The starting design was a 72-residue minibinder modelled against beta-lactamase HcpC from an unclassified Pseudoalteromonas. All structures and binding effects described here were computed rather than measured.

Target sequence: MLEQNPELTPETQALIEKAQRGDADAQCNLGLMYINGQGVAQSDEKAVEYYHLAAEQGNALGQCNLGVMYKRGKGVAQSDEKAVKYYQLAAGQGNALGQCNLGVMYERGKGVAQSDESG

Starting binder: LLRLIYKAFKAIGVPEVSKKLSDGFEELMNSGDKEKARKKLVSLLDKYAGPYFDDDTIKAIKRTLRRWVDAN

This is the structural model for those sequences.
């Protein structure tokens, strides 16, 4: 009872309700709230849990955001390979965030030559 | 890369954040004081971009913005 926070904005309350009903976009956004400690105690582990729920539903934003968590090693063990894997899933669905993050992974961490192969 | 960055800002699933970054990008493209606009967009990136772009991507975006301002 006292655990409710009447100071929550209507947007936050609506988001929580949508996430509870299994809305994958809402789950992604709730994960964001845990990353920022916005309206909830900050927790990288809980953010990963919500992103994983959204990603399991095929949500491209959830996949991309989970990739960011792997790239940073926040709430999960750091892994460039898993970050690329999740960015590829999101980018393969046409998500521009996934495409942007994936492209930079290739430019930054790729072992392939940039200028001596096909352009 | 610049057009993909703009599309990525537009694709952010939180409308308020998407608008802040997109508006900052548009201001940079249209501003007479490009260095001031670039600094403003960098501040917005530092404040809002982290959940959506990894650290290497944020650095790459900043370098792209720097290079564009220096060239224009």
């Amino acid at each position: 009872m006292l655990e409710q926070n009447p100071e929550l904005t209507p947007e936050t309350q609506a988001l929580i309700e949508k996430a509870q009903r299994g809305d994958a976009d809402a789950q992604c956004n709730l994960g964001l709230m845990y990353i920022n400690g916005q309206g909830v105690a900050q927790s990288d582990e809980k953010a990963v849990e919500y992103y994983h729920l959204a990603a399991e539903q095929g949500n491209a934003l959830g996949q991309c955001n989970l990739g960011v968590m792997y790239k940073r090693g926040k709430g999960v063990a750091q892994s460039d390979e898993k970050a690329v894997k999740y960015y590829q899933l999101a980018a393969g669905q046409g998500n521009a965030l996934g495409q942007c993050n994936l492209g930079v992974m290739y430019e930054r961490g790729k072992g392939v030559a940039q200028s001596d192969e096909s352009g | 890369l610049l057009r993909l960055i703009y599309k990525a800002f537009k694709a952010i699933g939180v409308p308020e954040v998407s608008k802040k970054l997109s508006d900052g990008f548009e201001e940079l493209m249209n501003s007479g004081d490009k260095e001031k606009a670039r600094k403003k967009l960098v501040s917005l990136l530092d404040k809002y971009a982290g959940p959506y772009f990894d650290d290497d991507t944020i650095k790459a975006i900043k370098r792209t913005l720097r290079r564009w301002v220096d060239a224009n």

In the binder's first helix, Leu4 and Ala8 lay against a patch formed by target Ala96, Leu97, Gln99 and Cys100. The binder loop from Gly50 to Asp54 hydrogen-bonded through its backbone to target Arg72 and Asn101, resting its aromatic rings on nonpolar side chains. In the fourth helix, Asp55 and Asp56 formed salt bridges with target Arg72 and Lys71, respectively, and binder Thr57 hydrogen-bonded to target Asn101.

The first round put tyrosine in place of Ala11, which grazed target Leu61, Ala96 and Leu97, and isoleucine in place of Ala49, which had no lasting target contact. Introduced into the starting baseline, the pair produced a loss in predicted binding. Tyr11 lay against target Asn95, Ala96 and Leu97 and hydrogen-bonded to the Gly94 backbone, while Ile49 stayed clear. These added contacts did not explain the loss.

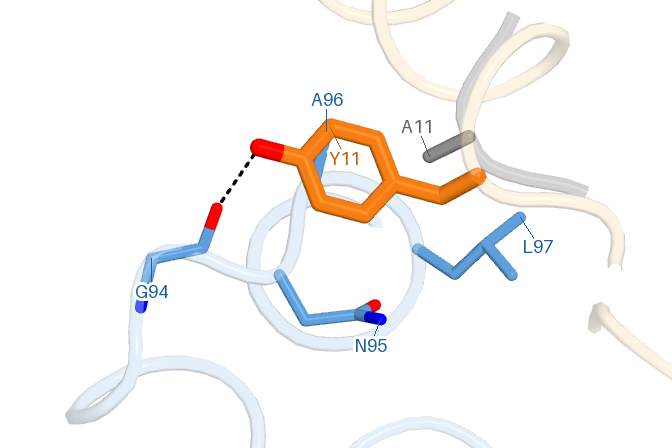
Tyrosine (orange) in place of Ala11 (gray), with target Gly94, Asn95, Ala96 and Leu97 in blue. In every panel, a dashed line is a polar contact in that particular model; the description keeps to bonds found in a majority of the models.

The second round put serine in place of Leu1, off the interface, and tryptophan in place of Phe53, which rested on target Leu97 and Cys100. When both were made, predicted binding went down sharply. Trp53 lost Cys100, and binder Asp54 lost its backbone bond to target Asn101, suggesting that the larger ring disturbed the loop.

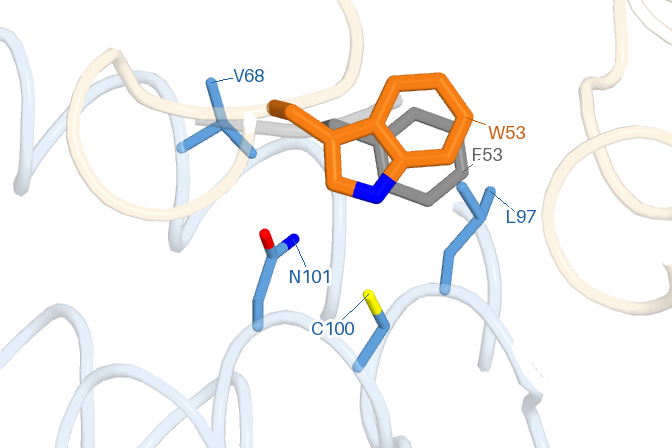
Tryptophan in place of Phe53, with target Val68, Leu97, Cys100 and Asn101.

The third round combined alanine in place of Gly50, whose backbone bonded to target Arg72; phenylalanine in place of Tyr52, which touched target Leu32 and Leu97; and glutamate in place of Lys59, which had no steady partner. Owing to these mutations, the modelled interaction was reinforced, and this became the baseline. Both loop residues kept their backbone bonds, although Phe52 packed less closely, and Glu59 brushed target Arg108. Charge complementarity may have helped, but no mutation could be credited alone.

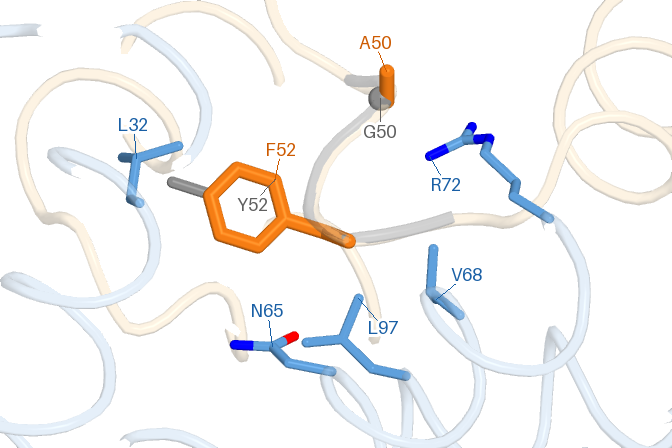
Phenylalanine in place of Tyr52 and alanine in place of Gly50, with target Leu32, Arg72 and Leu97.

The fourth round tested tryptophan alone in place of Phe53, the ring against target Leu97 and Cys100. The variant was predicted to be strongly affinity-lowering. The backbone bond to target Arg72 survived, but the Cys100 contact again disappeared, so the bulkier indole probably fitted this site poorly.

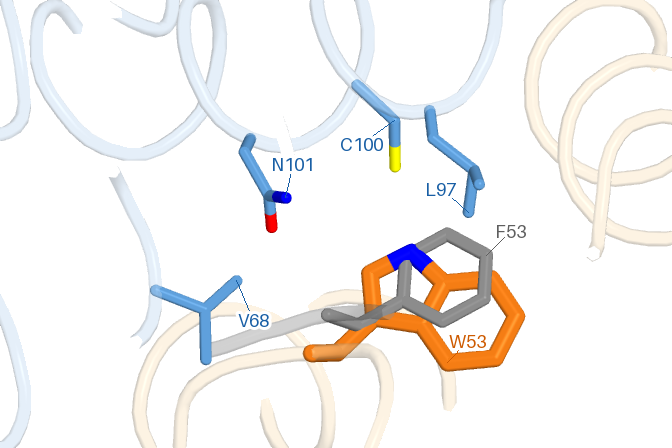
Tryptophan in place of Phe53, with target Val68, Leu97, Cys100 and Asn101.

The fifth round put leucine in place of both Phe52, whose backbone bonded to target Asn101, and Ile61, which grazed target Cys100. This binder was a much weaker predicted hit than the baseline. Leu52 lost the bond and made only glancing contacts, while Leu61 made no steady ones. A flat ring at position 52 may have helped position the backbone.

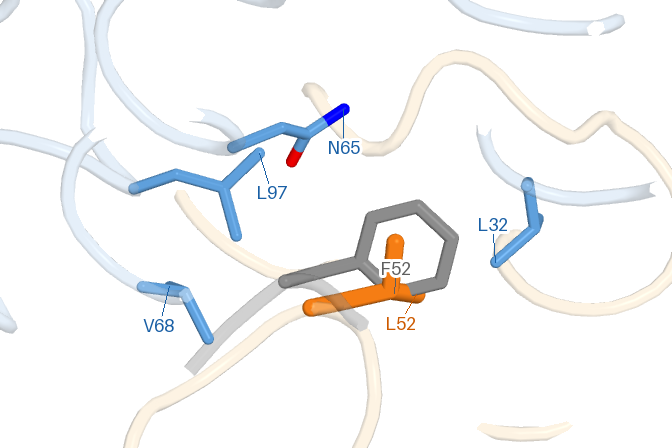
Leucine in place of Phe52, with target Leu32, Asn65, Val68 and Leu97.

The sixth round put tyrosine in place of both Leu4, nestled against target Ala96, Gln99 and Cys100, and Ala50, backbone-bonded to target Arg72. The model suggested that affinity was lower than before. Tyr50 kept the bond and leaned on Arg72, but Tyr4 left its patch, which plausibly outweighed that added contact.

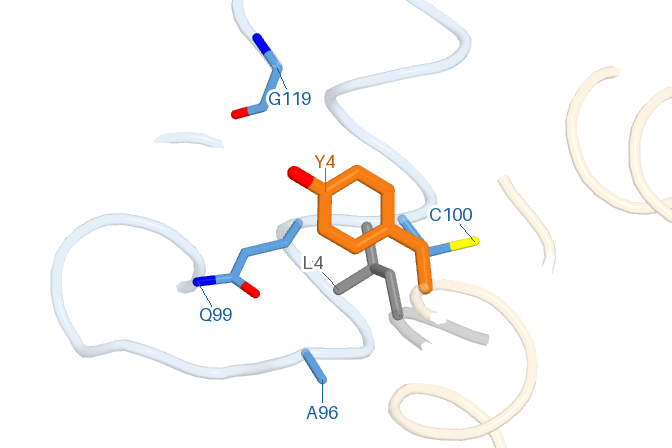
Tyrosine in place of Leu4, with target Ala96, Gln99 and Cys100.

The seventh round tried tyrosine alone in place of Ala11, which skimmed target Leu61, Asn95, Ala96 and Leu97. Introduced into the baseline, it produced a loss in computed binding. The ring settled against Asn95, Ala96 and Leu97, so closer contact again brought no benefit, for reasons that remained unclear.

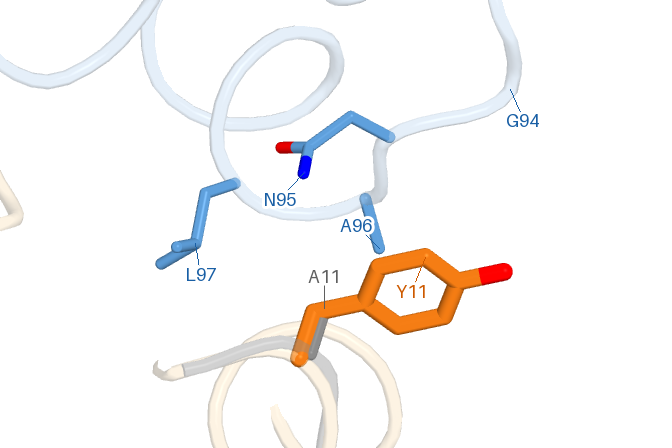
Tyrosine in place of Ala11, with target Gly94, Asn95, Ala96 and Leu97.

The eighth round put aspartate in place of Ile5, a first-helix residue without a steady target contact. With this mutation, predicted binding went up, and it joined the baseline. Asp5 only just reached target Cys100, while binder Phe52 gained packing against target Leu97. The benefit may have been indirect, through a shift in how the binder sat.

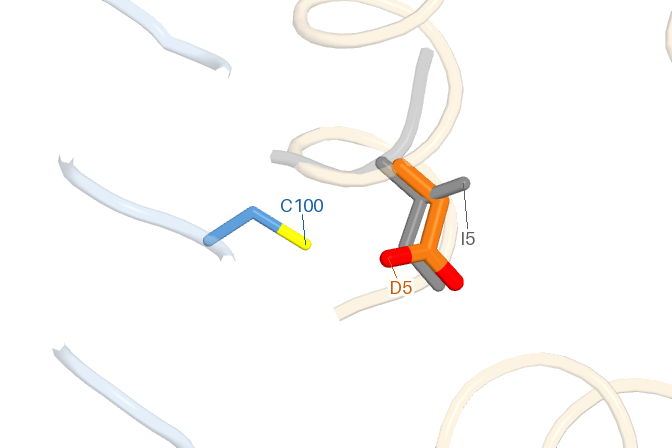
Aspartate in place of Ile5, with target Cys100.

The ninth round gave the new baseline tyrosine in place of Ala11, still lightly touching the same target residues. Because of this mutation, the predicted interaction was undermined. Tyr11 packed only against target Ala96, and binder Leu4 lost target Gln99. Extra bulk here may have hindered the seating of the first helix.

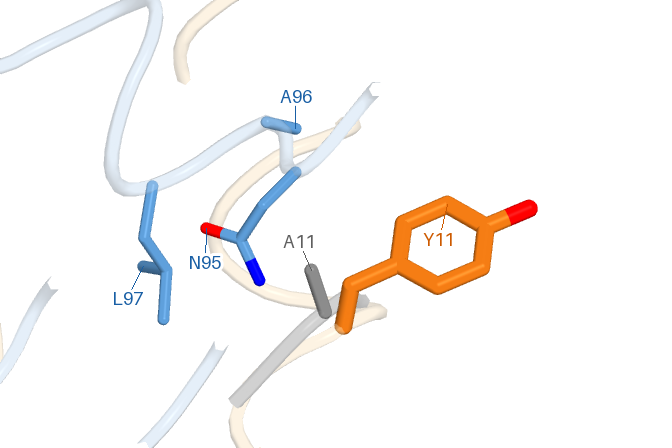
Tyrosine in place of Ala11, with target Asn95, Ala96 and Leu97.

The tenth round put leucine in place of Ile12, which touched target Leu97, and tyrosine in place of Phe52, by then against target Leu32 and Leu97. The variant was computed to be severely affinity-lowering. Both positions kept their contacts, while binder Asp55 switched from target Arg72 to Lys71. Altered branching or the cost of burying a hydroxyl might have mattered, but the contacts gave no clear explanation.

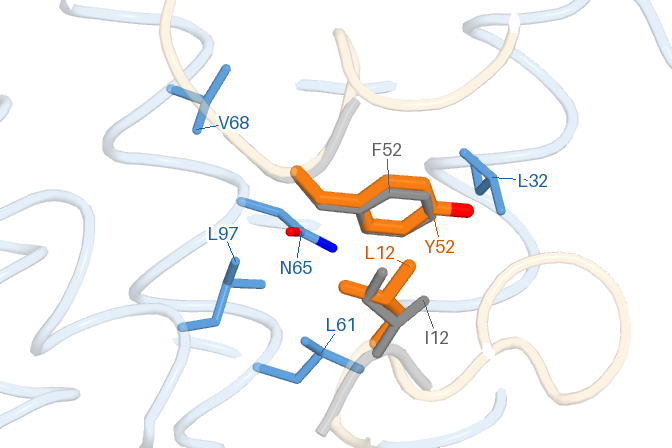
Tyrosine in place of Phe52 and leucine in place of Ile12, with target Leu32, Leu61 and Leu97.

The eleventh round put tyrosine in place of Ile58, a fourth-helix residue grazing target Arg72. This binder was a far weaker predicted hit than the baseline. Tyr58 found no steady partner, and binder Leu4 lost target Gln99 and Cys100, hinting that the large ring had shifted the binder's own helices.

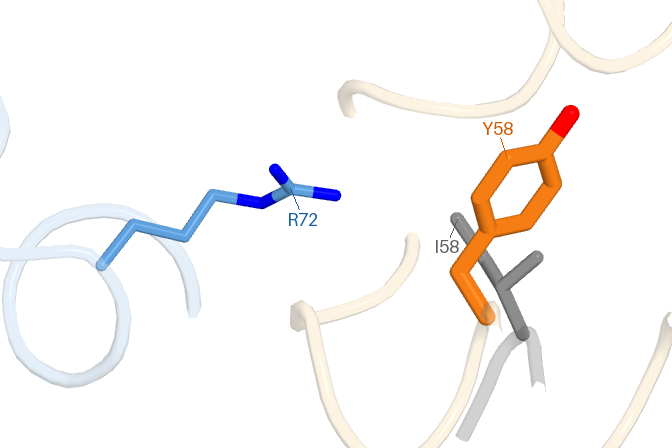
Tyrosine in place of Ile58, with target Arg72.

The twelfth round put valine in place of Ile12, against target Leu97, and glutamate in place of Asp54, which touched target Lys71 and hydrogen-bonded to Tyr87 and, through its backbone, Asn101. The model suggested much lower affinity than before. No reliable bound arrangement emerged, so new contacts could not be assigned. The longer acid may have spoiled the hydrogen-bond geometry, although valine could also have contributed.

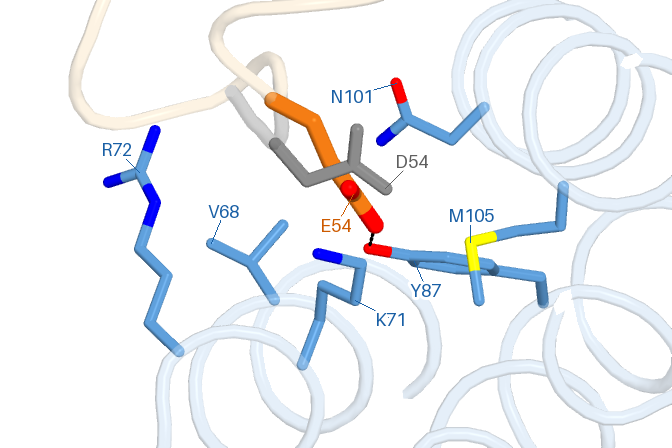
Glutamate in place of Asp54, with target Lys71, Tyr87 and Asn101.

The thirteenth round put serine in place of Leu1, still off the interface, and asparagine in place of Val14, a loop residue against target Leu32. Introduced together, they produced a gain in predicted binding and were carried forward. Asn14 kept the Leu32 contact, Ser1 stayed free, and binder Ala60 met target Val104. Binder Asp55 switched to target Lys71, but it had also done so in losing variants, leaving the cause uncertain.

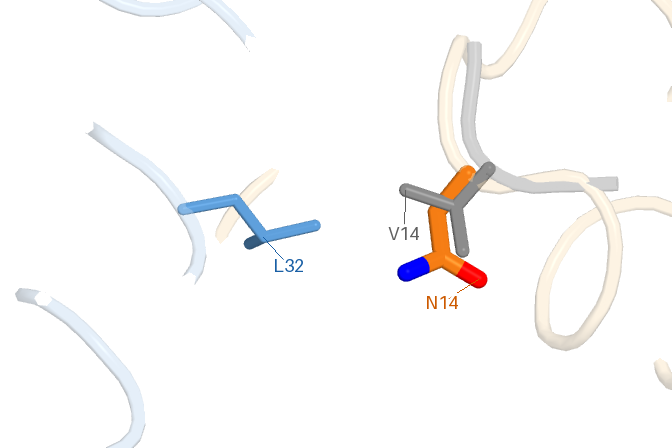
Asparagine in place of Val14, with target Leu32.

The fourteenth round put alanine in place of Pro51, which lay on target Leu32 and Ile35, and isoleucine in place of Arg63, near the likewise positive target Arg108. When both were made, predicted binding stayed about level, and the baseline was kept. Both new residues made only faint contacts. Relief of charge repulsion may have offset the lost proline packing.

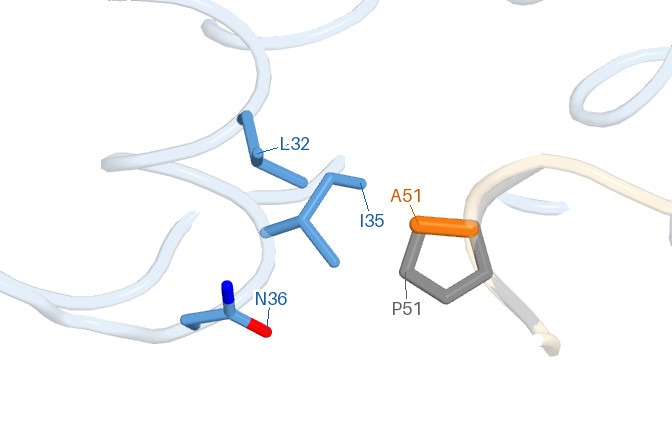
Alanine in place of Pro51, with target Leu32, Ile35 and Asn36.

The fifteenth round put serine in place of Ala50, backbone-bonded to target Arg72, and leucine in place of Phe52, which engaged target Leu32, Leu97 and Asn101. Owing to this pair, the modelled interaction was greatly undermined. Ser50 hydrogen-bonded to Arg72, but Leu52 again sat loosely without its Asn101 bond, supporting the inference that this position favored a ring.

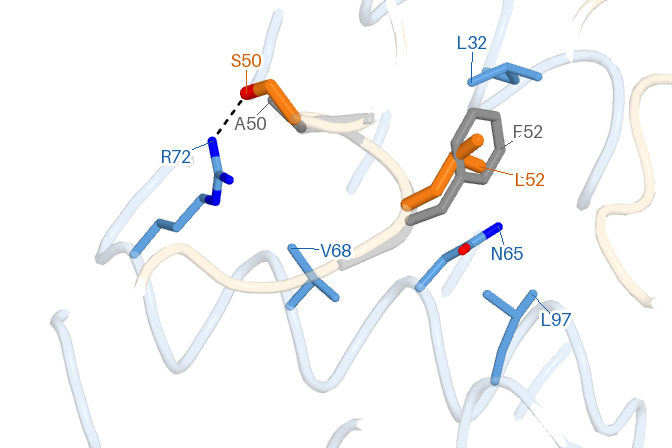
Leucine in place of Phe52 and serine in place of Ala50, with target Leu32, Arg72 and Leu97.

The sixteenth round combined lysine in place of Leu4 and tyrosine in place of Ala8, both on the patch around target Cys100, with threonine in place of Asp54, the partner of target Tyr87. The variant was predicted to be strongly affinity-lowering. Tyr8 touched target Ala96 and Cys100, but Lys4 disengaged, Thr54 lost the Tyr87 hydrogen bond, and the salt bridges to target Lys71 vanished. Both nonpolar and polar losses probably contributed.

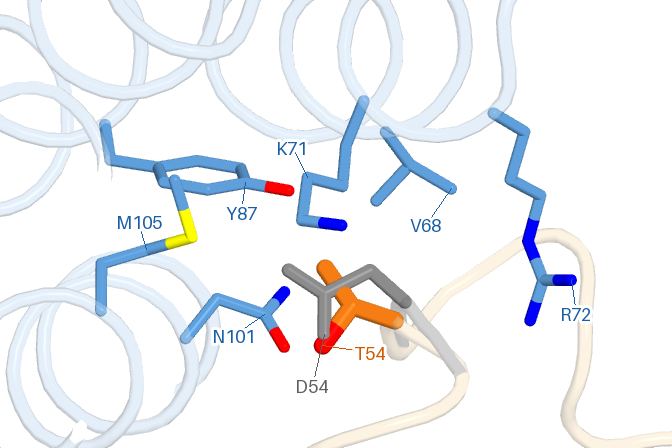
Threonine in place of Asp54, with target Lys71, Tyr87 and Asn101.

The seventeenth round put isoleucine in place of Lys7, which brushed target Ala96. The model suggested that affinity remained about where it was, and the baseline stood. Ile7 packed against Ala96, a contact perhaps too peripheral to matter.

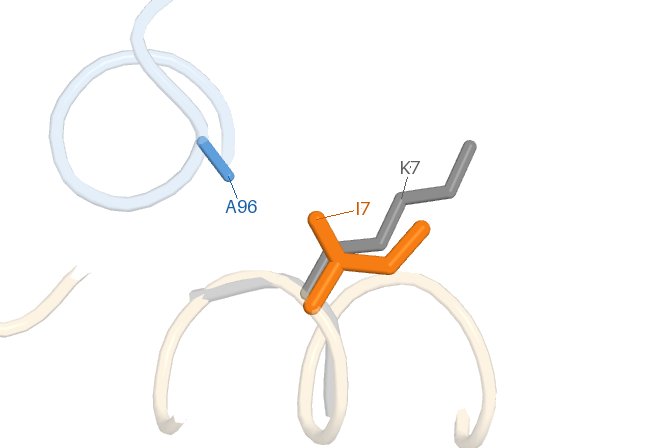
Isoleucine in place of Lys7, with target Ala96.

The best design was that of the thirteenth round, carrying Ser1, Asp5, Asn14, Ala50, Phe52 and Glu59. It was predicted to bind far better than the start, with a confidently modelled interface.

Final binder: SLRLDYKAFKAIGNPEVSKKLSDGFEELMNSGDKEKARKKLVSLLDKYAAPFFDDDTIEAIKRTLRRWVDAN

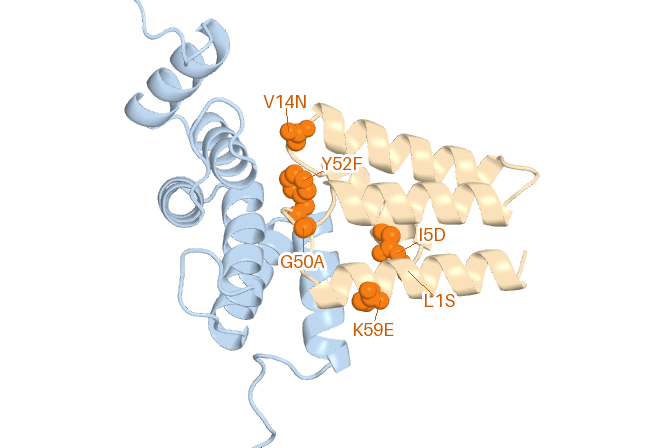
The final complex, with the target pale blue, the binder pale orange and side chains differing from the start as orange spheres.

For this target, the predictions favored closely fitted nonpolar side chains beside an acidic stretch. Binder Leu4, Ala8 and Ile12 covered the patch around target Leu97 and Cys100. Phenylalanines at binder positions 52 and 53 packed against target Leu32, Leu97 and Cys100, while their backbone bonded to Asn101 and Arg72. The short binder Asp54 met target Tyr87, binder Thr57 bonded to target Asn101, and binder Asp55 and Asp56 complemented target Lys71, Arg108 and Lys110.

The predictions disfavored extra bulk, most clearly tryptophan at binder position 53 and tyrosine at 11 or 58, each tested alone. Replacing Leu4, Ile12, Phe52 or Asp54 also fared poorly, though always alongside other mutations. Preserving the loop's fit and hydrogen bonds appeared to matter more than adding contacts.